The target is a putative thioesterase domain-containing protein from Chitinimonas.

Target sequence: MQKDWQTLLHASIPLAQAMQVRVQAQPDGRLALTVPLAPNRNDKGTGFGGSLATLATLAGWVETQRQLDQAGLGEGVEIVIQRGETEYLLPAEADFCACVLPLTAEDSERFCRLFARRGLARLTLQVALYCGELLVARFRGDYVAKRADGT

Starting minibinder sequence: SSAASASAREAAREVVEEKKREHGASSLRELLDSLSDEEFERFVEEMKEAKEEIRRERGLSDDDLYYY

Structure prediction before any mutation:
């Protein structure tokens, strides 16, 4: 059964609902997270830096879970972000999107193998924030996946 | 200012188009899917350098810094 990431985000993280996050599957099965500009604007009418950072944070959170799901390890997992860094490059002047840069197969396998063995693993992800054909920010997130107690 | 912002955006667009051509990508999303982390970091630095060069060439003030 295909996972409904959008419903999961809105139910789990109320701010994602307020931001009106949409999750769209791409042809290669990877995900794009999009928000409309209006509820995410700053006092200048462009994308609010907090919303940009949050959208990227959510994108990495979803990708971390997706990595474990694809490895058959996704049951009973808790994921948190331990460190996030955002660098703003250009104003976002319309709806904007976050996508996670693909992991190498080596990094993906290492993450999943460590998690399978220890029930605790760390994953560093790069996230691009873009508006149309312009890169408007970049984000780096360090995520921790932990097996929930009693699983 | 509006003019400085438009120049910075145009310079950034040119960097994106050149990078797309170098990687054989037809869109920014396709380009991003093809970049290693190291290549992505270099792409970001190239955008920042192009923006800063426009600032210097035109004698623009720190008013060109974007507020987010």
């Amino acid at each position: 059964m295909q996972k409904d990431w959008q419903t999961l985000l809105h139910a789990s993280i109320p701010l994602a609902q307020a931001m009106q996050v949409r999750v769209q599957a791409q042809p290669d099965g990877r995900l794009a997270l999009t928000v409309p500009l209006a509820p995410n604007r700053n006092d200048k009418g462009t994308g609010f830096g907090g919303s940009l950072a949050t959208l990227a944070t959510l994108a990495g959170w979803v990708e971390t879970q997706r990595q474990l799901d694809q490895a058959g390890l996704g049951e009973g997992v808790e994921i948190v972000i331990q460190r996030g860094e955002t660098e703003y490059l250009l104003p976002a002047e319309a709806d904007f999107c976050a996508c996670v840069l693909p992991l190498t197969a080596e990094d993906s396998e290492r993450f999943c193998r460590l998690f399978a063995r220890r029930g605790l693993a760390r994953l560093t992800l790069q996230v691009a924030l873009y508006c149309g054909e312009l890169l408007v920010a970049r984000f780096r997130g360090d995520y921790v996946a932990k097996r929930a107690d009693g699983t | 200012s509006s003019a400085a912002s438009a120049s910075a955006r145009e310079a950034a667009r040119e960097v994106v188009e050149e990078k797309k051509r170098e990687h054989g990508a037809s869109s920014l999303r396709e380009l991003l899917d093809s970049l290693s982390d190291e290549e992505f970091e270099r792409f970001v630095e190239e955008m920042k350098e192009a923006k800063e060069e426009i600032r210097r060439e035109r004698g623009l003030s720190d008013d060109d810094l974007y507020y987010y």

Every structure and every effect on binding described here was computed, not measured.

## Variant 1: L28A

Replacing L28, in the binder's second helix, with alanine gave a poorer predicted binder than the starting design, which served as the reference. The leucine had rested against target Y130, E133 and L134. Alanine kept the backbone hydrogen bond and contact with E133 but no longer reached the other two, and binder D37 also lost touch with target Q126. A methyl group was probably too small to cover this partly nonpolar patch.

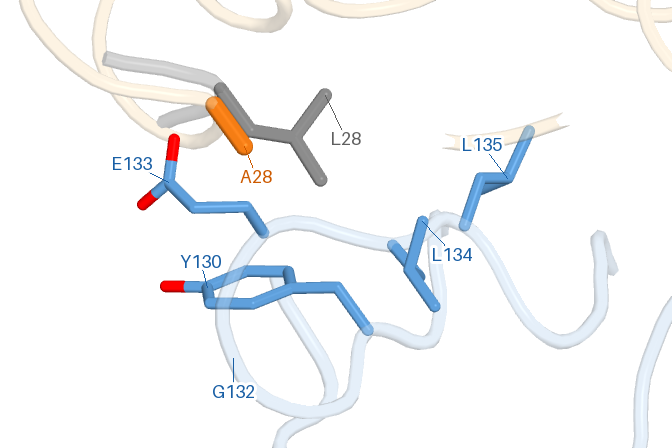
Binder L28A near target Y130, E133 and L134, with the old side chain in gray, the new one in orange and target residues in blue. In every panel, a dashed line is a polar contact in that particular model; only those that persist from model to model count as bonds in the text.

## Variant 2: Y68M

Y68M, at the end of the binder's C-terminal loop, left predicted binding about the same. The tyrosine had lain against target Y88, whereas methionine made a backbone hydrogen bond to target N42, and neighboring binder Y67 gained a main-chain hydrogen bond with target G49. The tail seemed able to trade one arrangement for another at little cost.

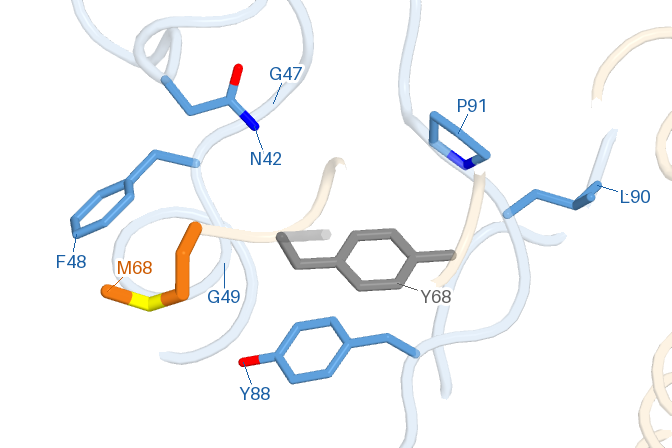
Binder Y68M, with target N42, G49 and Y88.

## Variant 3: R29H/E41K

The R29H/E41K variant was expected to be a weaker binder than the reference. In helix 2, R29 had stretched across target Q26, C99 and Y130, despite the nearby positive charge of target R30. Histidine hydrogen-bonded to Q26 and Y130 but gave up C99. In helix 3, E41 had formed a salt bridge with target R138, while lysine only grazed target Q126. Either the shorter reach at 29 or the charge reversal at 41 could have been responsible.

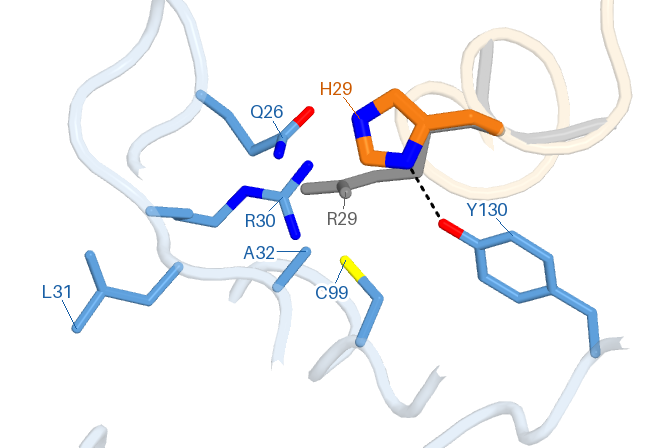
Binder R29H, with target Q26, R30, C99 and Y130.

## Variant 4: Y68W

With Y68W, the design was neither a better nor a poorer predicted binder. Tryptophan left target Y88, settled against target F48 and made the same backbone hydrogen bond to N42 as methionine had. Three different large side chains had now performed alike, suggesting that the binder's last residue had no single preferred site.

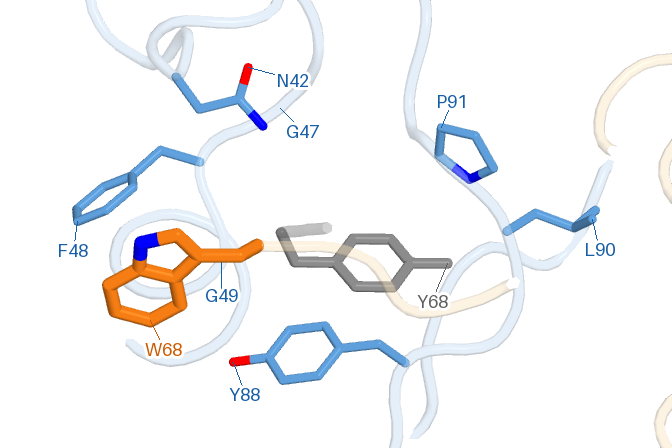
Binder Y68W, with target N42, F48 and Y88.

## Variant 5: K20P/E41K

K20P/E41K produced a far poorer predicted binder. The salt bridges from binder K20 to target E133 and from binder E41 to target R138 both disappeared, and neither new residue held a lasting contact. Binder R9 and L28 also lost their hydrogen bonds to target P91 and E133, while helix 2 picked up contacts with target G132, L135 and P102.

Proline lacks the amide hydrogen that a helix needs, so it may have distorted helix 1 and shifted the binder. With E41K also present, however, the loss could not be assigned to proline alone.

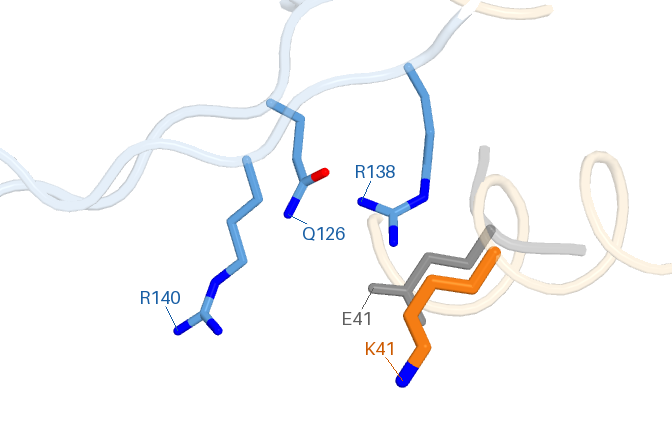
Binder E41K, with target Q126, R138 and R140.

## Variant 6: F40Y/E41Q

The paired helix 3 replacements F40Y/E41Q were expected to bind about as well as the reference. F40 had sat among target L101, Q126, A128, L135 and R138, of which tyrosine retained only L101 and R138. Glutamine turned the salt bridge with R138 into a hydrogen bond. Elsewhere, binder L32 lost target A128 and Y130, and binder M47 gained target L89. A negative charge at 41 thus appeared dispensable, at least in this pairing, where a neutral partner still engaged the arginine.

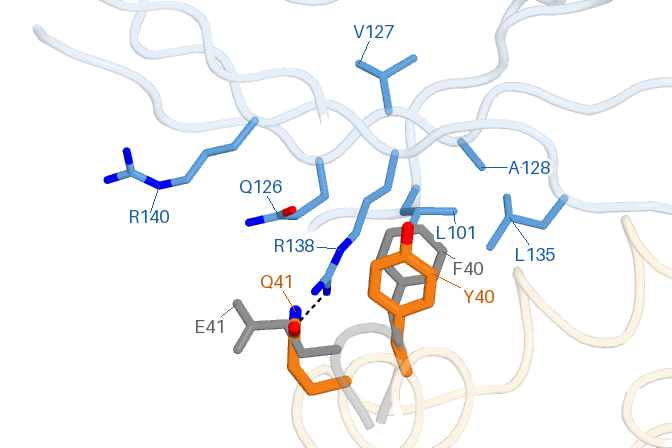
Binder F40Y/E41Q, with target L101, Q126, A128, L135 and R138.

## Variant 7: M47W

Tryptophan in place of M47, in helix 3, made a poorer predicted binder. Methionine had contacted target L135, but the indole lay against target L89 and L90 instead. Binder L28 and L32 now touched L135, while L32 lost target A128 and binder R9 lost its hydrogen bond to the target P91 backbone. Although the ring found hydrophobic partners, its bulk probably disturbed the seating of the surrounding helices.

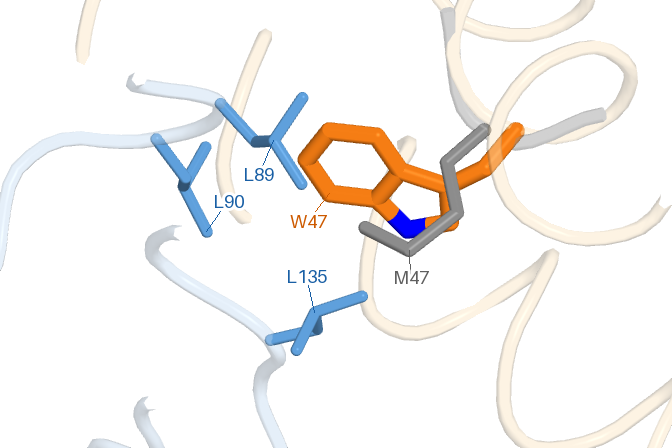
Binder M47W, with target L89, L90 and L135.

## Variant 8: K20E/R29H

The K20E/R29H combination was expected to be a weaker binder. Glutamate at 20 put a negative charge beside target E133, where lysine had made a salt bridge. Histidine at 29 hydrogen-bonded to target Q26 and R30 but lacked the arginine's contacts with C99 and Y130. New contacts from binder R9 to target L134 and from binder Y66 to target L89 did not make up the difference. Repulsion at E133 was a plausible cause, but R29H had been in a poorer variant before, and neither replacement was tested alone.

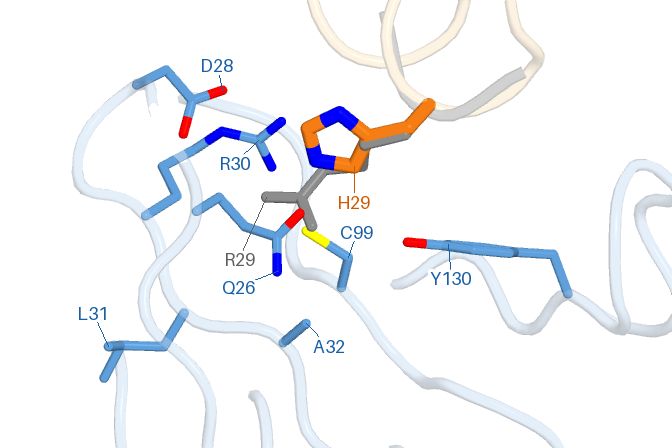
Binder R29H, with target Q26, R30, C99 and Y130.

## Variant 9: K51Q

K51Q, further along helix 3, gave a better predicted binder and became the new reference. Lysine had donated a hydrogen bond to the backbone of target L89, whereas glutamine only brushed L89 and L90. Binder R9 also lost its hydrogen bond to target P91, so the contacts did not explain the gain. One possibility is that a neutral amide was easier than a charge to accommodate beside two leucines.

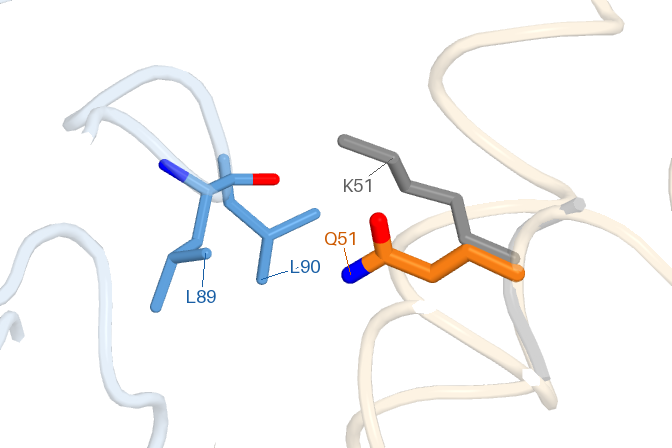
Binder K51Q, with target L89 and L90.

## Variant 10: A3E

Adding A3E to the K51Q reference made no appreciable difference to predicted binding. Neither alanine nor glutamate at this position, near the binder's N-terminus, held any persistent contact with the target, so the added charge presumably just faced solvent.

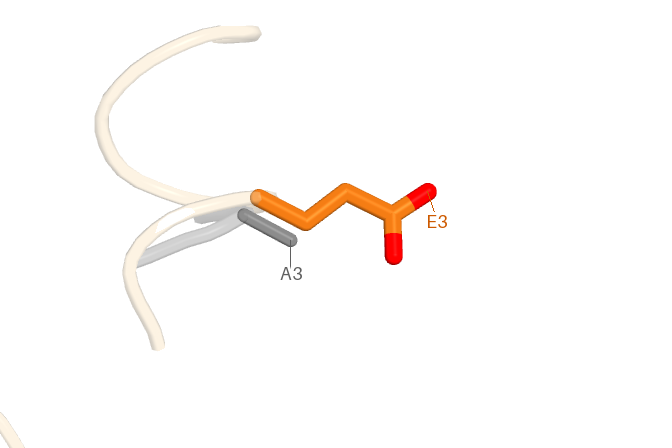
Binder A3E, with no target residue near enough to be drawn.

## Variant 11: D33G

The D33G variant, altered in helix 2, was a comparable predicted binder to the reference. Aspartate had formed a salt bridge with target R30 but had also been near the negative target D28. Glycine had neither interaction and only skimmed R30 and P102, while binder R29 lost target C99 and gained a hydrogen bond to Y130. The salt bridge may have been worth little because its attraction was partly offset by repulsion.

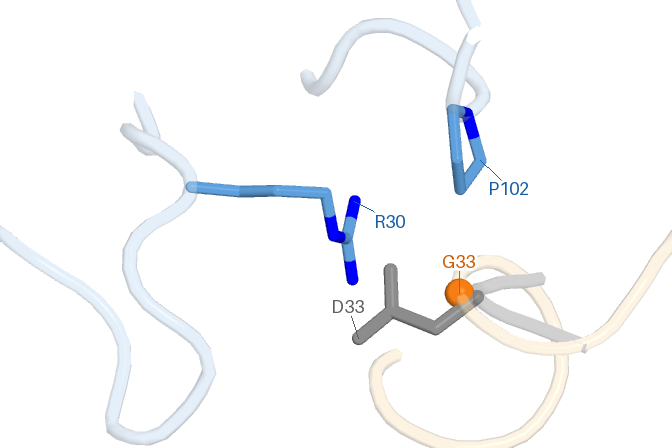
Binder D33G, with target R30 and P102.

## Variant 12: R9M/Y66H

R9M/Y66H was expected to bind much like the reference. In helix 1, R9 had paired with target E93 and touched target L134. Methionine gave up the salt bridge but lay against P91, E93 and L134. In the tail, histidine lost the contact that Y66 had made with target K44. Nonpolar contact may have substituted for the ion pair at position 9, or that pair may never have contributed much.

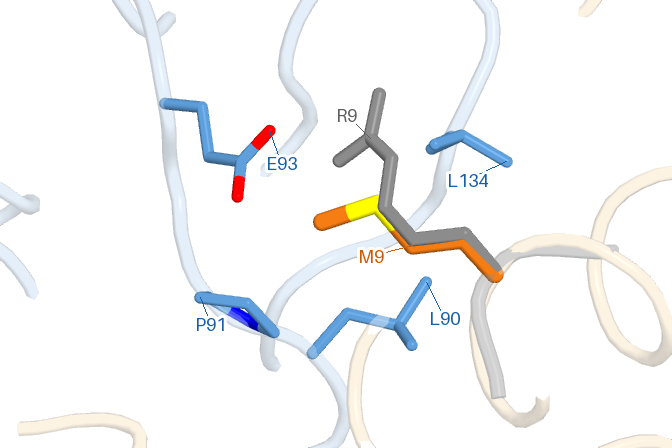
Binder R9M, with target P91, E93 and L134.

## Variant 13: Y66D

Predicted binding was essentially unchanged by Y66D. The binder's tyrosine had leaned on target K44, and aspartate made only glancing contact with K44 and P91. No salt bridge formed despite the complementary charge, and losing the ring had no evident cost.

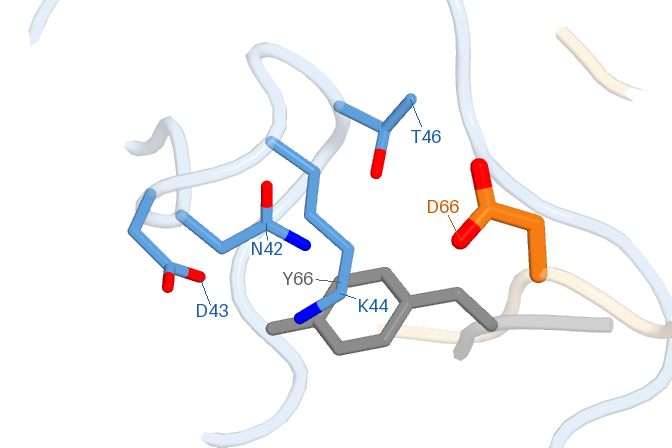
Binder Y66D, with target N42, D43, K44 and T46.

## Variant 14: S5L/Y66N

The S5L/Y66N variant was also an equivalent predicted binder. Early in helix 1, leucine made a firm contact with target P91, where serine had merely approached P91 and E93. Asparagine at 66 let go of target K44 and only grazed P91. Since other replacements at 66 had been tolerated, the extra hydrophobic contact at 5 probably added little.

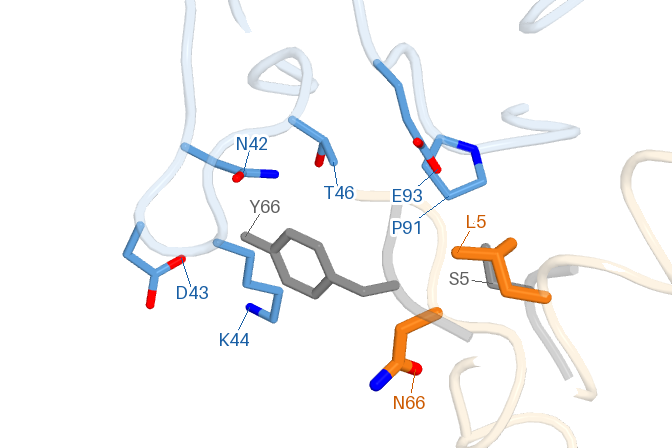
Binder S5L/Y66N, with target K44, P91 and E93.

## Variant 15: F40N

F40N left the design about level with the reference in predicted binding. Asparagine kept only a faint contact with target L101, abandoning the phenylalanine's other partners, Q126, A128, L135 and R138. Binder L28 and L32 gained contact with L135, which may have compensated, although L32 lost target A128 and binder R29 lost target C99. The contacts did not readily account for such tolerance, but the result agreed with F40Y/E41Q: extensive packing did not make this ring essential.

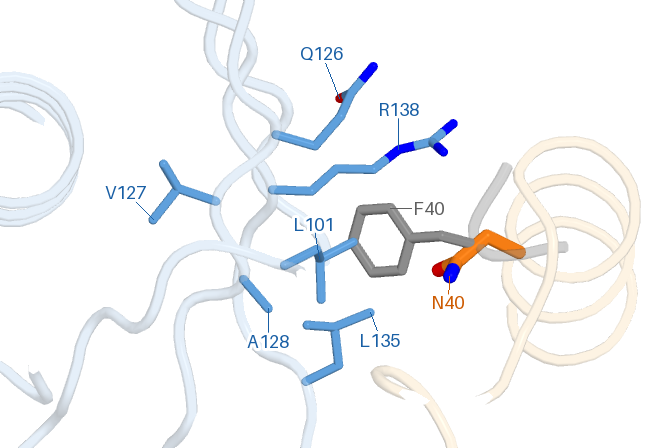
Binder F40N, with target L101, Q126, A128, L135 and R138.

## Variant 16: S5D

With S5D, the design was expected to be neither a stronger nor a weaker binder. Serine had been at the fringe of target P91 and E93, and aspartate just reached P91. Position 5 seemed too peripheral for its charge to matter, even with an acidic target residue in the vicinity.

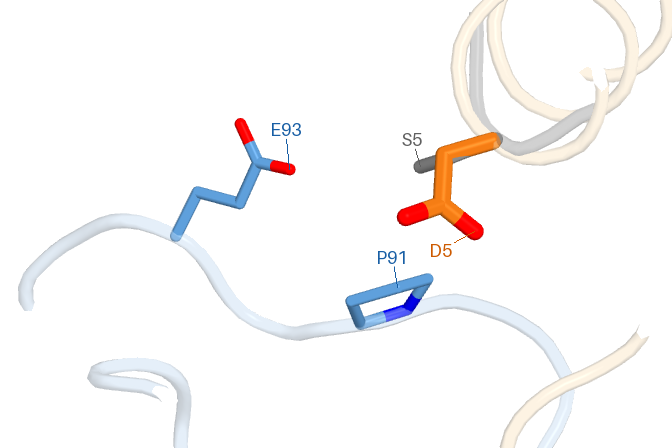
Binder S5D, with target P91 and E93.

## Variant 17: R9Q/M47Q

R9Q/M47Q was expected to be a stronger binder and was carried forward, with K51Q, as the reference. Q9 exchanged the salt bridge to target E93 for a hydrogen bond and stayed against target L134. Q47 hydrogen-bonded to the backbone of target L135, a residue with which methionine had made only a packing contact. Binder Q51 also settled against target L90, and binder Y67 gained a backbone hydrogen bond to target N42.

Glutamine is similar to methionine in size, so it could plausibly satisfy a main-chain polar group without the crowding suspected for tryptophan. Still, the improvement belonged to the pair, as neither replacement was isolated.

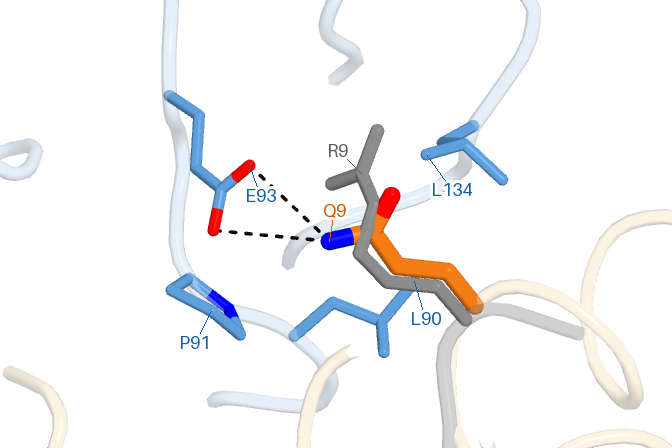
Binder R9Q, with target L90, P91, E93 and L134.

## Variant 18: D37P

D37P gave a similar predicted binder to the new reference. Aspartate had touched target Q126, while proline only skirted Q126 and P102. That contact had already vanished in several variants without penalty. Proline is often accepted in the first turn of a helix, and its position near the start of helix 3 may explain why it did no harm.

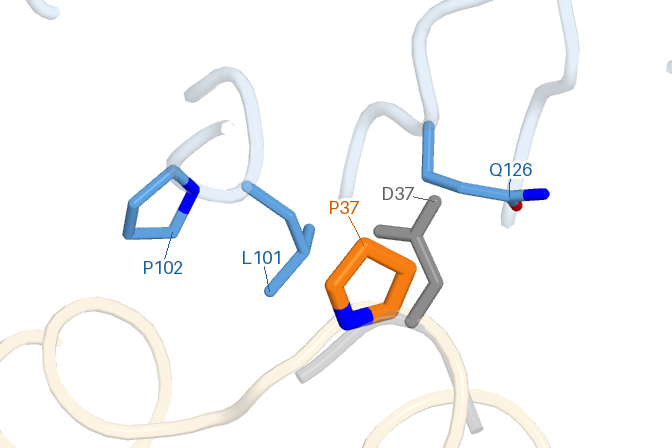
Binder D37P, with target L101, P102 and Q126.

## Variant 19: Y67F

Removing a hydroxyl from the binder's tail with Y67F left predicted binding about where it was. The backbone hydrogen bond to target N42 gave way to contact between phenylalanine and target K44, and binder E41 gained a hydrogen bond to target Q126. As at positions 66 and 68, the tail appeared to have several equally acceptable arrangements.

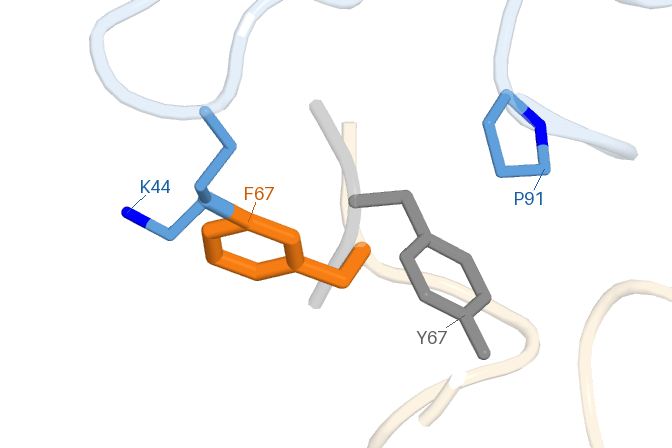
Binder Y67F, with target K44 and P91.

## The resulting design

The best design was R9Q/M47Q/K51Q, a better predicted binder than the start, with a confidently modelled interface. In this complex, Q51 touched target L90 and made the hydrogen bond to the L89 backbone that lysine had originally provided.

Final sequence: SSAASASAQEAAREVVEEKKREHGASSLRELLDSLSDEEFERFVEEQKEAQEEIRRERGLSDDDLYYY

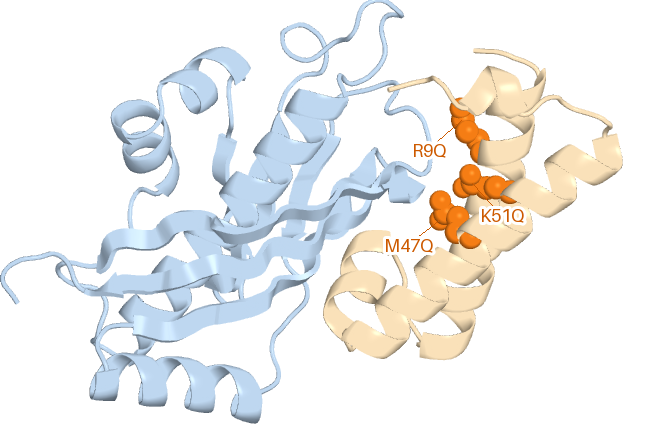
The whole final complex, with the target in pale blue, the binder in pale orange and the side chains that differ from the start as orange spheres.

## What the predictions favor

The predictions favored a leucine-sized hydrophobic residue at binder position 28, covering target Y130, E133 and L134, since shrinking it alone weakened predicted binding. Binder L32, F43, V44 and K48 extended the interface over target C99, A128, L135, L89 and E87, but were never varied. Along target L89, L90 and L135, the preference was for moderately sized, neutral side chains that could bond to the backbone. Glutamine at 51 helped on its own, and glutamine at 47 helped when paired with glutamine at 9, opposite target E93.

On evidence from double replacements only, the predictions also favored keeping lysine at binder position 20 for target E133, arginine at 29 across target Q26, C99 and Y130, and glutamate or glutamine at 41 for target R138. Binder positions 3, 5, 33, 37 and 66 to 68 tolerated the replacements tried, as did the well-packed position 40. The choices to avoid were alanine at 28 and a bulky ring at 47 and, less certainly, proline or an acid at 20, histidine at 29 and a positive charge at 41.